Molecular recognition of a grass pentatricopeptide repeat protein by a minibinder

The binder covers a largely helical surface of a pentatricopeptide repeat-containing protein from the grass family, Poaceae. Nonpolar side chains lie there among histidines and arginines, with loops alongside. The 84-residue minibinder meets this surface mainly with its third helix, assisted by its second.

Target sequence: MKVLLDQQTFLALLRSVECLSTGRQVHAHVIVSGLHSRVYLWNSLIKMYNDAGDVETAELMFRSALVLDTVSCNIMISGYVNEGCTLMALWFFSDMASRGIVFYQYTVVALLTCCGRLKNEIIGRSI

Starting binder: MEEVLEEMEEIIEEELPESIRDYFLDQLDELADIESLEEIVEKLEMEIEVFKRVFEALDDEDGEEMVEILEKAIEKLRKVLEEQ

A model of the two together, with the target as the first chain:
């Protein structure tokens, strides 16, 4: 029988993850503990996958969510930017905005700053 | 549509390990606010794919068996959707 851990312990473990394999172990324990739906753990897992370079898994988690969360959207944009996927970040922003997501001002500023190296045409259409 | 969701709940209650049963039952309750059965199935399939990636990458046989149970349940829902 696997040891049951609480939400705060899982959050601490996720903050200390250094590689994808360890992150997956923590994720598996979250799942079998029945805590996968907790918003803080959900967002922390998405962030962990983005930081570990598995943006595809992070995106699947995000898109499977029943209710879109502004924190999750900011985490996803940051992940795309950190991977150097600026066009994906722009497409993600546009998709979420078309669904009525209201982004934090700092998120919009960060996206515009990141896109300062892109063609003006792309930046203008995204904003 | 409510009858289809009740069938999924029955599979979850009878086949899934107790530790994760309440999680999936809660997911189905939240999905009841969604008007489209197709959207419900798509969300569940995405979540099951995440679980599959986790447990296959770890070679976790118990987790992989759980995923197979979930895939069987969602296949029944998919068939009902195709018949409508």
């Amino acid at each position: 029988m696997k040891v049951l851990l609480d939400q705060q312990t899982f959050l601490a473990l996720l903050r200390s993850v250094e590689c994808l394999s360890t992150g997956r172990q923590v994720h598996a324990h979250v799942i079998v503990s029945g805590l996968h739906s907790r918003v803080y753990l959900w967002n922390s897992l998405i962030k962990m996958y983005n930081d570990a370079g598995d943006v595809e898994t992070a995106e699947l988690m995000f898109r499977s969510a029943l209710v879109l969360d502004t924190v999750s959207c900011n985490i996803m944009i940051s992940g795309y930017v950190n991977e150097g996927c600026t066009l994906m970040a722009l497409w993600f922003f546009s998709d979420m905005a078309s669904r009525g997501i209201v982004f934090y001002q700092y998120t919009v500023v960060a996206l515009l700053t990141c896109c300062g190296r892109l063609k003006n045409e792309i930046i203008g259409r995204s904003i | 549509m409510e009858e289809v969701l009740e069938e999924m709940e029955e599979i979850i209650e009878e086949e899934l390990p107790e530790s994760i049963r309440d999680y999936f039952l809660d997911q189905l309750d939240e999905l009841a606010d969604i008007e489209s059965l197709e959207e419900i199935v798509e969300k569940l399939e995405m979540e099951i794919e995440v679980f599959k990636r986790v447990f296959e990458a770890l070679d976790d046989e118990d987790g992989e068996e759980m995923v197979e149970i979930l895939e069987k349940a969602i296949e029944k829902l998919r068939k009902v959707l195709e018949e409508q």

All structures and effects on binding described here are computational predictions, not measurements. Mutations are always in the binder, and each mutant is built on and compared with the working design, the best so far.

Mutant 1. D22->G in helix 2 and V41->I in helix 3 replace residues with no steady target contact. Carrying both, the binder is predicted to bind like the working design. Neither new residue engages the target. Binder Y23 loses its hydrogen bond to target H36 and other contacts shift, apparently with little net effect.

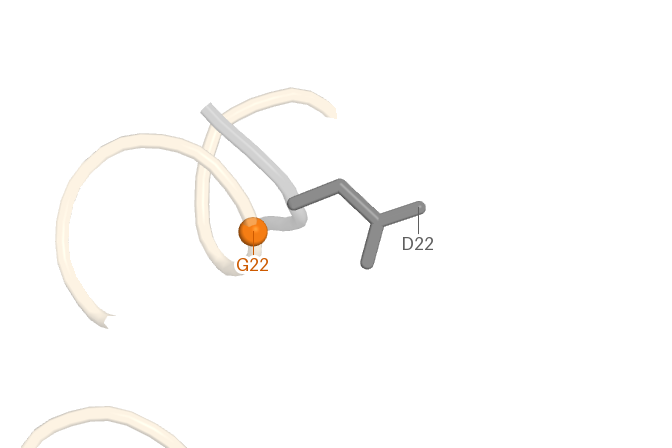
D22->G, with no target residue close enough to draw; close-ups show the old side chain gray, the new one orange and target residues blue. In every panel, a dashed line is a polar contact in that particular model; the text counts only contacts that most of the models share.

Mutant 2. E47->D and R53->Y both fall in helix 3. E47 grazes target H36, W42 and S64, while R53 forms a salt bridge with target E56 and lies against L60. In this model, the pair appears to leave the binder far worse at binding. No reliable pose emerges. Losing the salt bridge or shortening the acid could be responsible, but their effects cannot be separated.

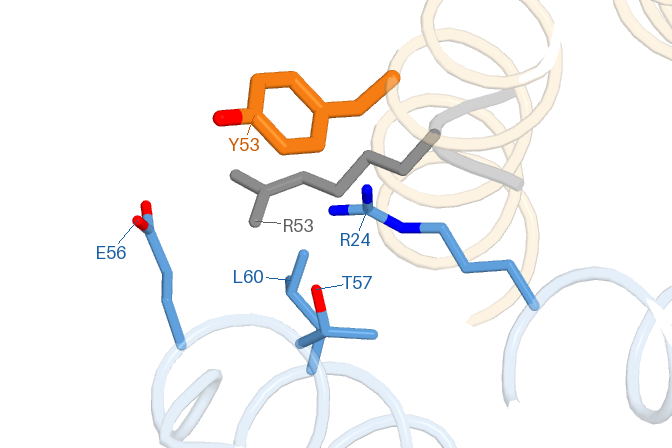
R53->Y laid onto the earlier pose, near target R24, E56, T57 and L60.

Mutant 3. F51->M replaces a helix 3 ring resting on target I31 and H36, and D60->N changes a loop residue with no steady contact. The pair is evaluated as neither helping nor hurting predicted binding. Methionine keeps the I31 contact without H36, and N60 stays uninvolved. A flexible nonpolar chain seems an adequate substitute for the ring.

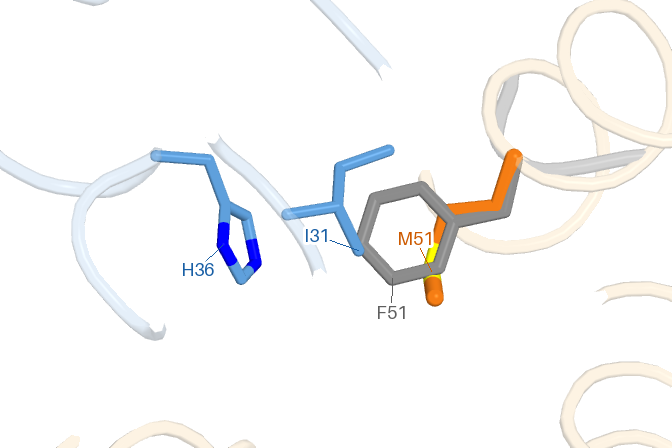
F51->M beside target I31 and H36.

Mutant 4. M46->K alters a helix 3 residue that lies against target R63 and S64. It may render the binder far less potent than the working design, and the model finds no dependable pose. Lysine probably suits this site poorly because it brings a positive charge close to an arginine.

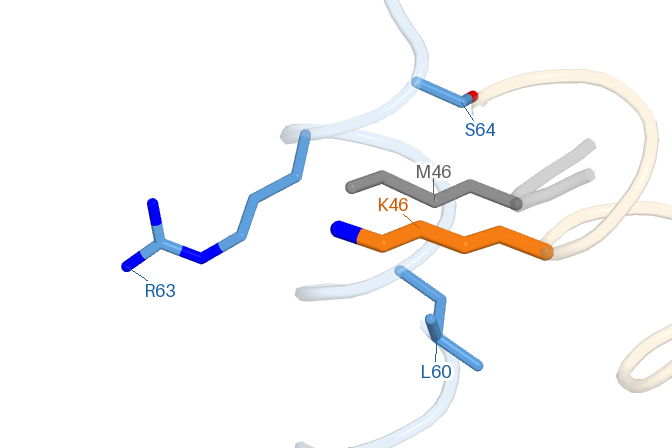
M46->K laid onto the earlier pose, near target L60, R63 and S64.

Mutant 5. E30->Q removes the charge from a helix 2 residue touching target L66. Think of it as a neutral mutation for predicted binding. Glutamine makes the same contact, which suggests that the leucine needs no charge from this neighbor.

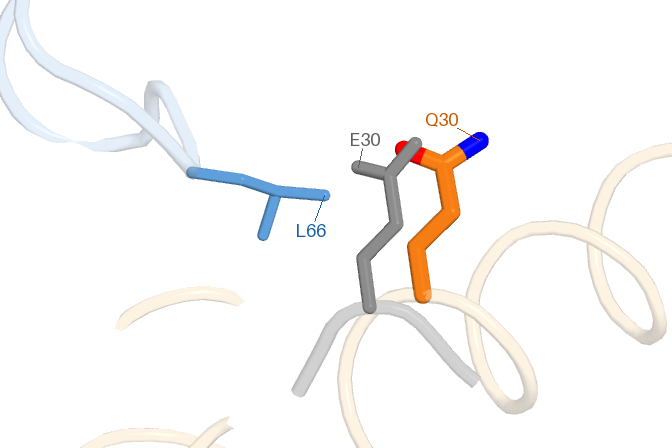
E30->Q beside target L66.

Mutant 6. S19->E changes a loop residue that only brushes target V32 and G34. K43->Y replaces a helix 3 lysine that hydrogen-bonds to the backbone of target R63 and A65 and touches S64 and L66. Carrying both, the binder is predicted to bind better, and this becomes the working design. E19 rests on target V32, while Y43 keeps the S64 and L66 contacts without the backbone bonds. Target R38 gains a hydrogen bond from binder Q27 and a salt bridge with binder E47. These may outweigh the lost contacts, though neither mutation alone can be credited.

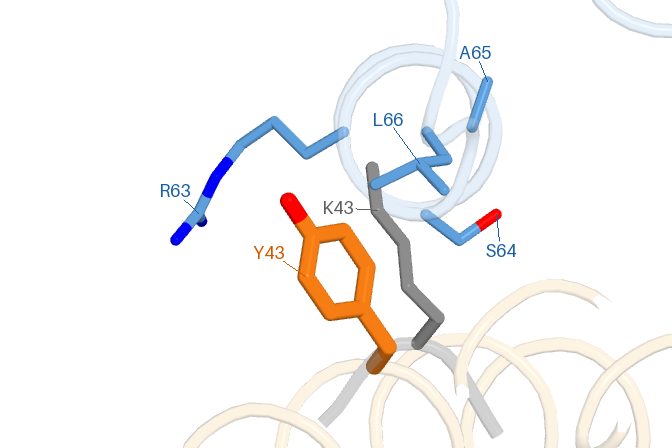
K43->Y beside target R63, S64, A65 and L66.

Mutant 7. V50->I enlarges a helix 3 residue seated on target L60 and M61. In this model, it appears to leave the binder worse at binding. Isoleucine touches the same residues, and binder E47 even gains a hydrogen bond to target S64. The contacts do not explain the decline.

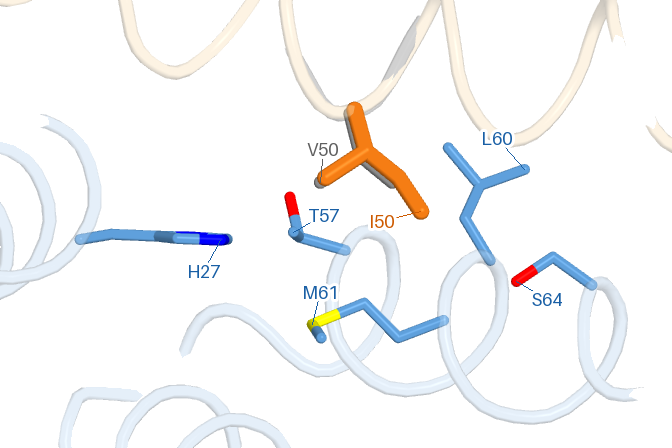
V50->I among target H27, T57, L60, M61 and S64.

Mutant 8. V50->I, again at target L60 and M61, is joined by F51->N, which replaces the ring beside target I31. The pair is evaluated as greatly hurting predicted binding, and no reliable pose is found. Since V50->I alone costs less, asparagine probably adds to the damage. Unlike phenylalanine or methionine, it is short and polar, a poor cover for I31.

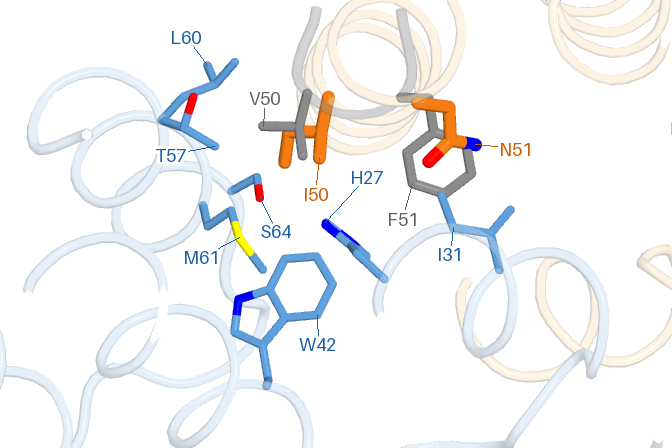
V50->I and F51->N near target H27, I31, W42, T57, L60, M61 and S64.

Mutant 9. F55->Y adds a hydroxyl to the helix 3 ring that covers target I31 and V32. It may render the binder far less potent, with the model unable to settle on a pose. The hydroxyl plausibly finds neither room nor a hydrogen-bonding partner on this nonpolar patch.

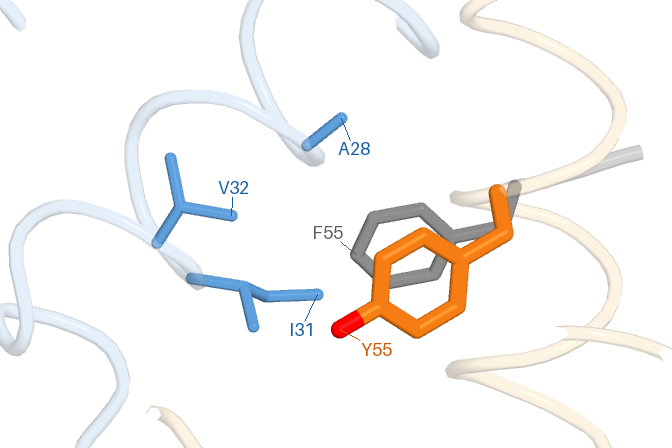
F55->Y laid onto the earlier pose, near target A28, I31 and V32.

Mutant 10. V54->A trims a helix 3 residue in contact with target H27, A28 and I31. Think of it as a predicted upgrade to binding, which is carried into the working design. Alanine retains H27 and A28. Binder Y23 now hydrogen-bonds to target H36 and R38, and binder L31 regains target L66. The smaller side chain may let the helices seat better, favoring contacts some distance away.

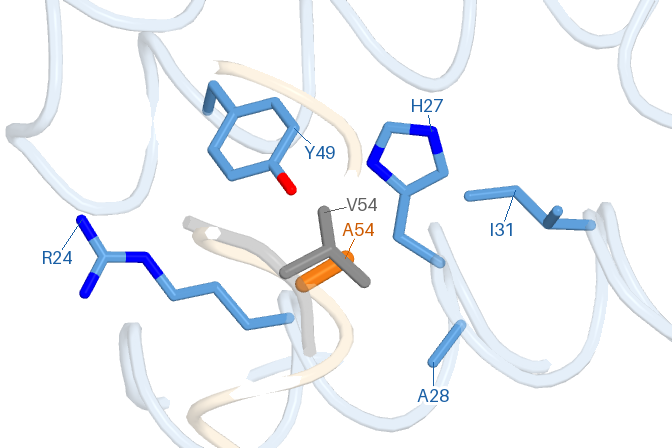
V54->A among target R24, H27, A28, I31 and Y49.

Mutant 11. V50->I returns, now with A54 one turn away and the valine touching target T57, L60 and M61. Carrying it, the binder is expected to bind like the working design. Isoleucine gives up T57, and target R38 loses its bonds to binder Y23 and E47, the latter bonding to target H36 instead. The contrast with mutant 7 suggests that extra bulk here is easier to accommodate when position 54 is small.

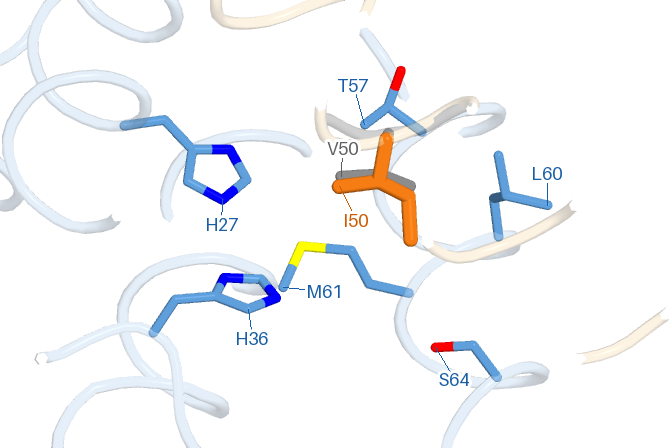
V50->I among target H27, H36, T57, L60, M61 and S64.

Mutant 12. F55->V shrinks the residue that now spans target A28, I31 and V32. In this model, it appears to leave the binder far worse at binding, without a credible pose. Valine is nonpolar but probably too short to cover the patch. Together with the tyrosine result, this suggests that both size and polarity matter here.

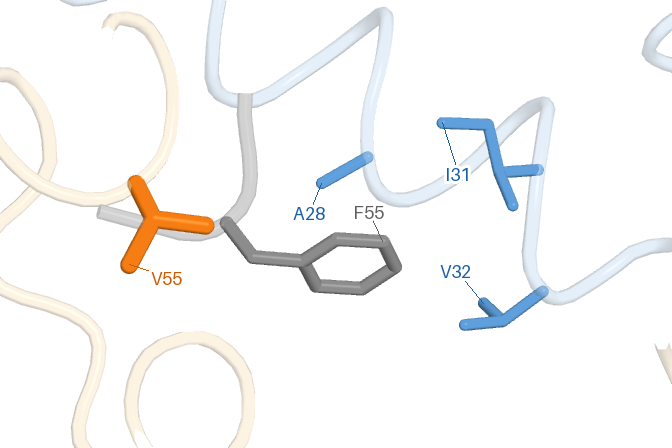
F55->V laid onto the earlier pose, near target A28, I31 and V32.

Mutant 13. D22->G again alters a residue with no steady contact, while I34->L changes a loop residue that skims target L66. The pair is evaluated as making no real difference to predicted binding. G22 remains uninvolved and L34 settles against target L66, a peripheral contact that seems to add little.

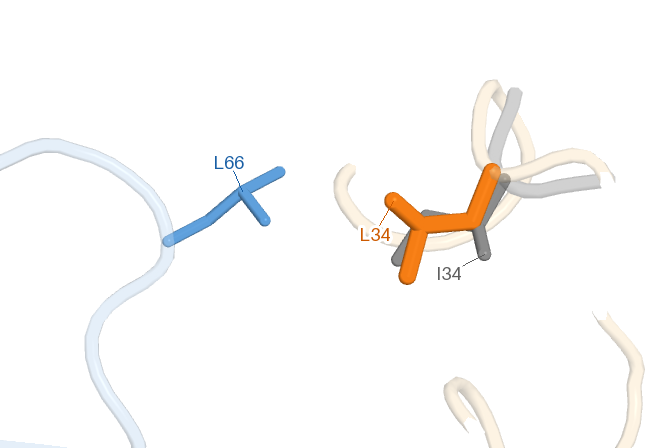
I34->L beside target L66.

Mutant 14. Y43->H exchanges the ring lying on target S64 and L66 for a smaller one. It may render the binder less potent, according to the model. Histidine hydrogen-bonds to the S64 backbone but leaves L66, and binder Y23 and E47 lose their bonds to target R38. Tyrosine's broader face may be worth more here than a backbone bond.

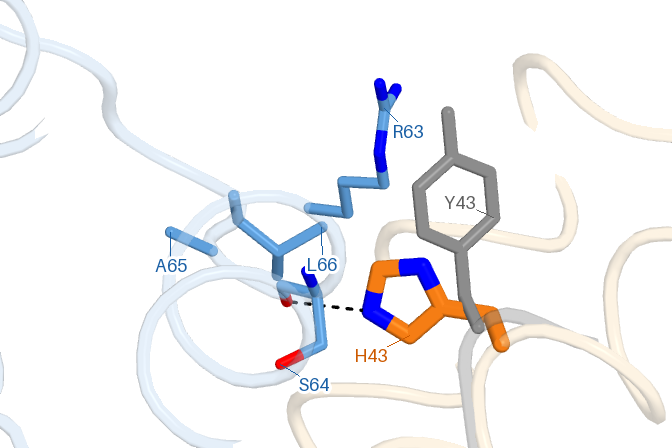
Y43->H beside target R63, S64, A65 and L66.

Mutant 15. E47->H replaces the glutamate that pairs with target R38 and hydrogen-bonds to S64, while A54->V restores valine against target H27 and A28. Think of the pair as a large predicted downgrade. H47 bonds to the S64 backbone but forms no salt bridge, V54 reaches target I31 again, and binder Y23 loses its bonds to target H36 and R38. Mutant 10 makes renewed crowding at position 54 a likely contributor.

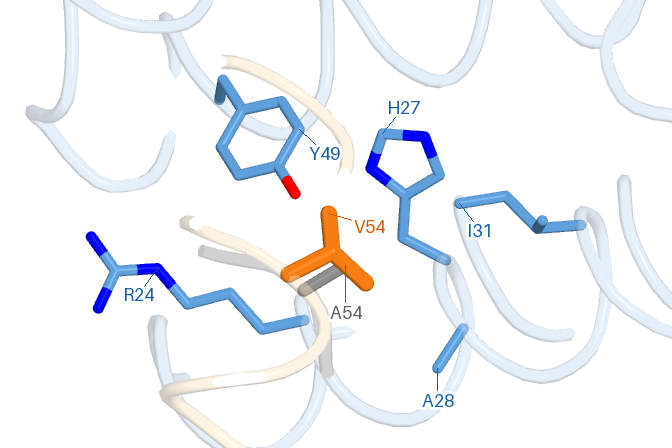
A54->V among target R24, H27, A28, I31 and Y49.

Mutant 16. V50->I, at target T57, L60 and M61, is combined with A57->G. This helix 3 alanine touches target R24 and hydrogen-bonds through its backbone to target Q25. Carrying both, the binder is predicted to bind about as well as the working design. I50 again gives up T57. Glycine loses the R24 contact but keeps the backbone bond, so the methyl group seems dispensable.

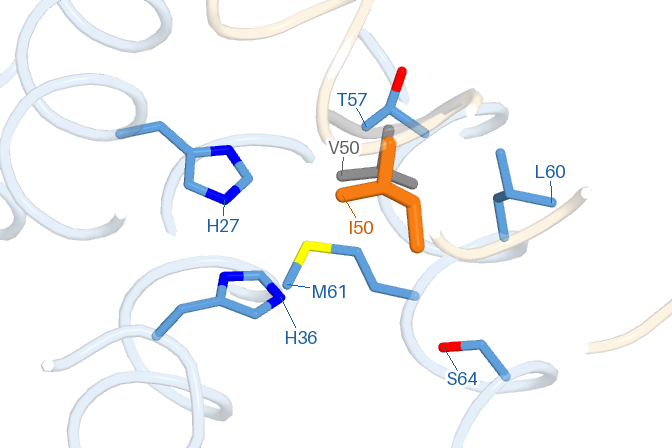
V50->I among target H27, H36, T57, L60, M61 and S64.

Mutant 17. E47->H, at target R38 and S64, is now paired with A57->G, at target R24 and Q25. In this model, the two appear to leave the binder no better or worse at binding. H47 bonds to the S64 backbone and G57 keeps its bond to Q25. The R38 salt bridge therefore seems inessential, which points further toward valine 54 as a cause of the decline in mutant 15.

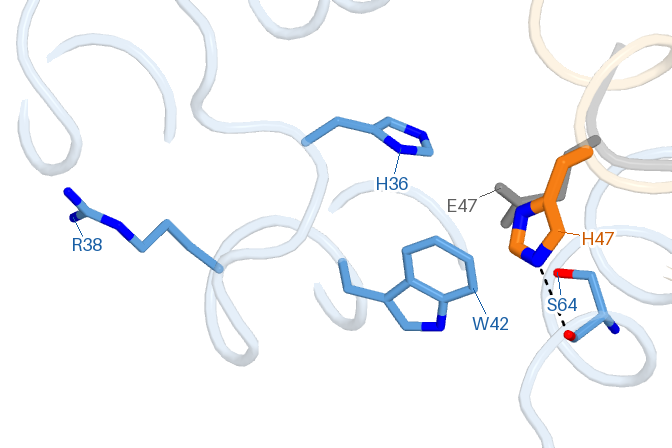
E47->H among target H36, R38, W42 and S64.

Mutant 18. A57->H puts a ring in place of the methyl group beside target R24 and Q25. It is evaluated as hurting predicted binding. Histidine touches and hydrogen-bonds to R24, but the backbone bond to Q25 disappears, as does the bond from binder Y23 to target H36. Alanine and glycine both preserve the Q25 bond, so bulk may hold the helix away.

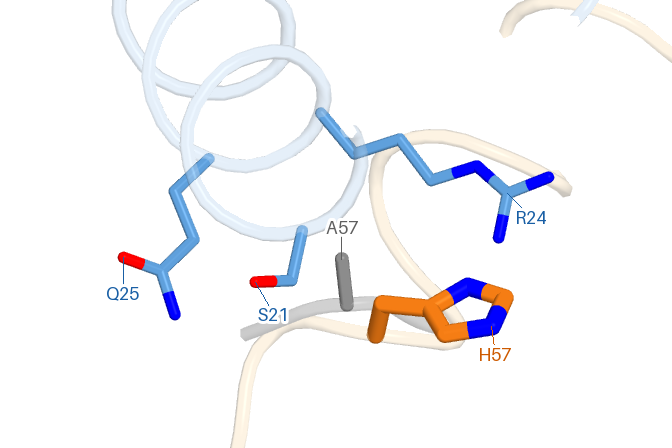
A57->H beside target S21, R24 and Q25.

The best design overall is mutant 10, which carries S19->E, K43->Y and V54->A. It is predicted to bind far better than the starting binder, and its interface is modelled with confidence.

Final binder: MEEVLEEMEEIIEEELPEEIRDYFLDQLDELADIESLEEIVEYLEMEIEVFKRAFEALDDEDGEEMVEILEKAIEKLRKVLEEQ

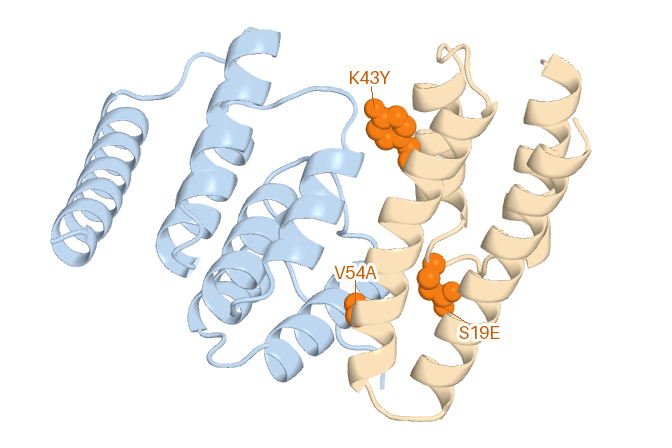
The final complex, with the target pale blue, the binder pale orange and side chains that differ from the start as orange spheres.

The predictions favor a closely fitted, mostly nonpolar face on binder helix 3. Position 55 calls for phenylalanine over target A28, I31 and V32, and position 51 for a large nonpolar residue, phenylalanine or methionine, against I31. Small residues suit position 54, where alanine faces target H27 and A28, and position 57, where alanine or glycine allows the backbone bond to target Q25. Valine at 50 fits target L60 and M61, with isoleucine tolerated alongside A54. Methionine at 46 and tyrosine at 43 cover the region from target R63 to L66.

Around this face, binder Y23, Q27 and E47 supply polar partners for target R38, although the salt bridge appears replaceable. The predictions disfavor lysine at 46, asparagine at 51, tyrosine or valine at 55, added bulk at 54 or 57, histidine at 43, and aspartate at 47 combined with tyrosine at 53.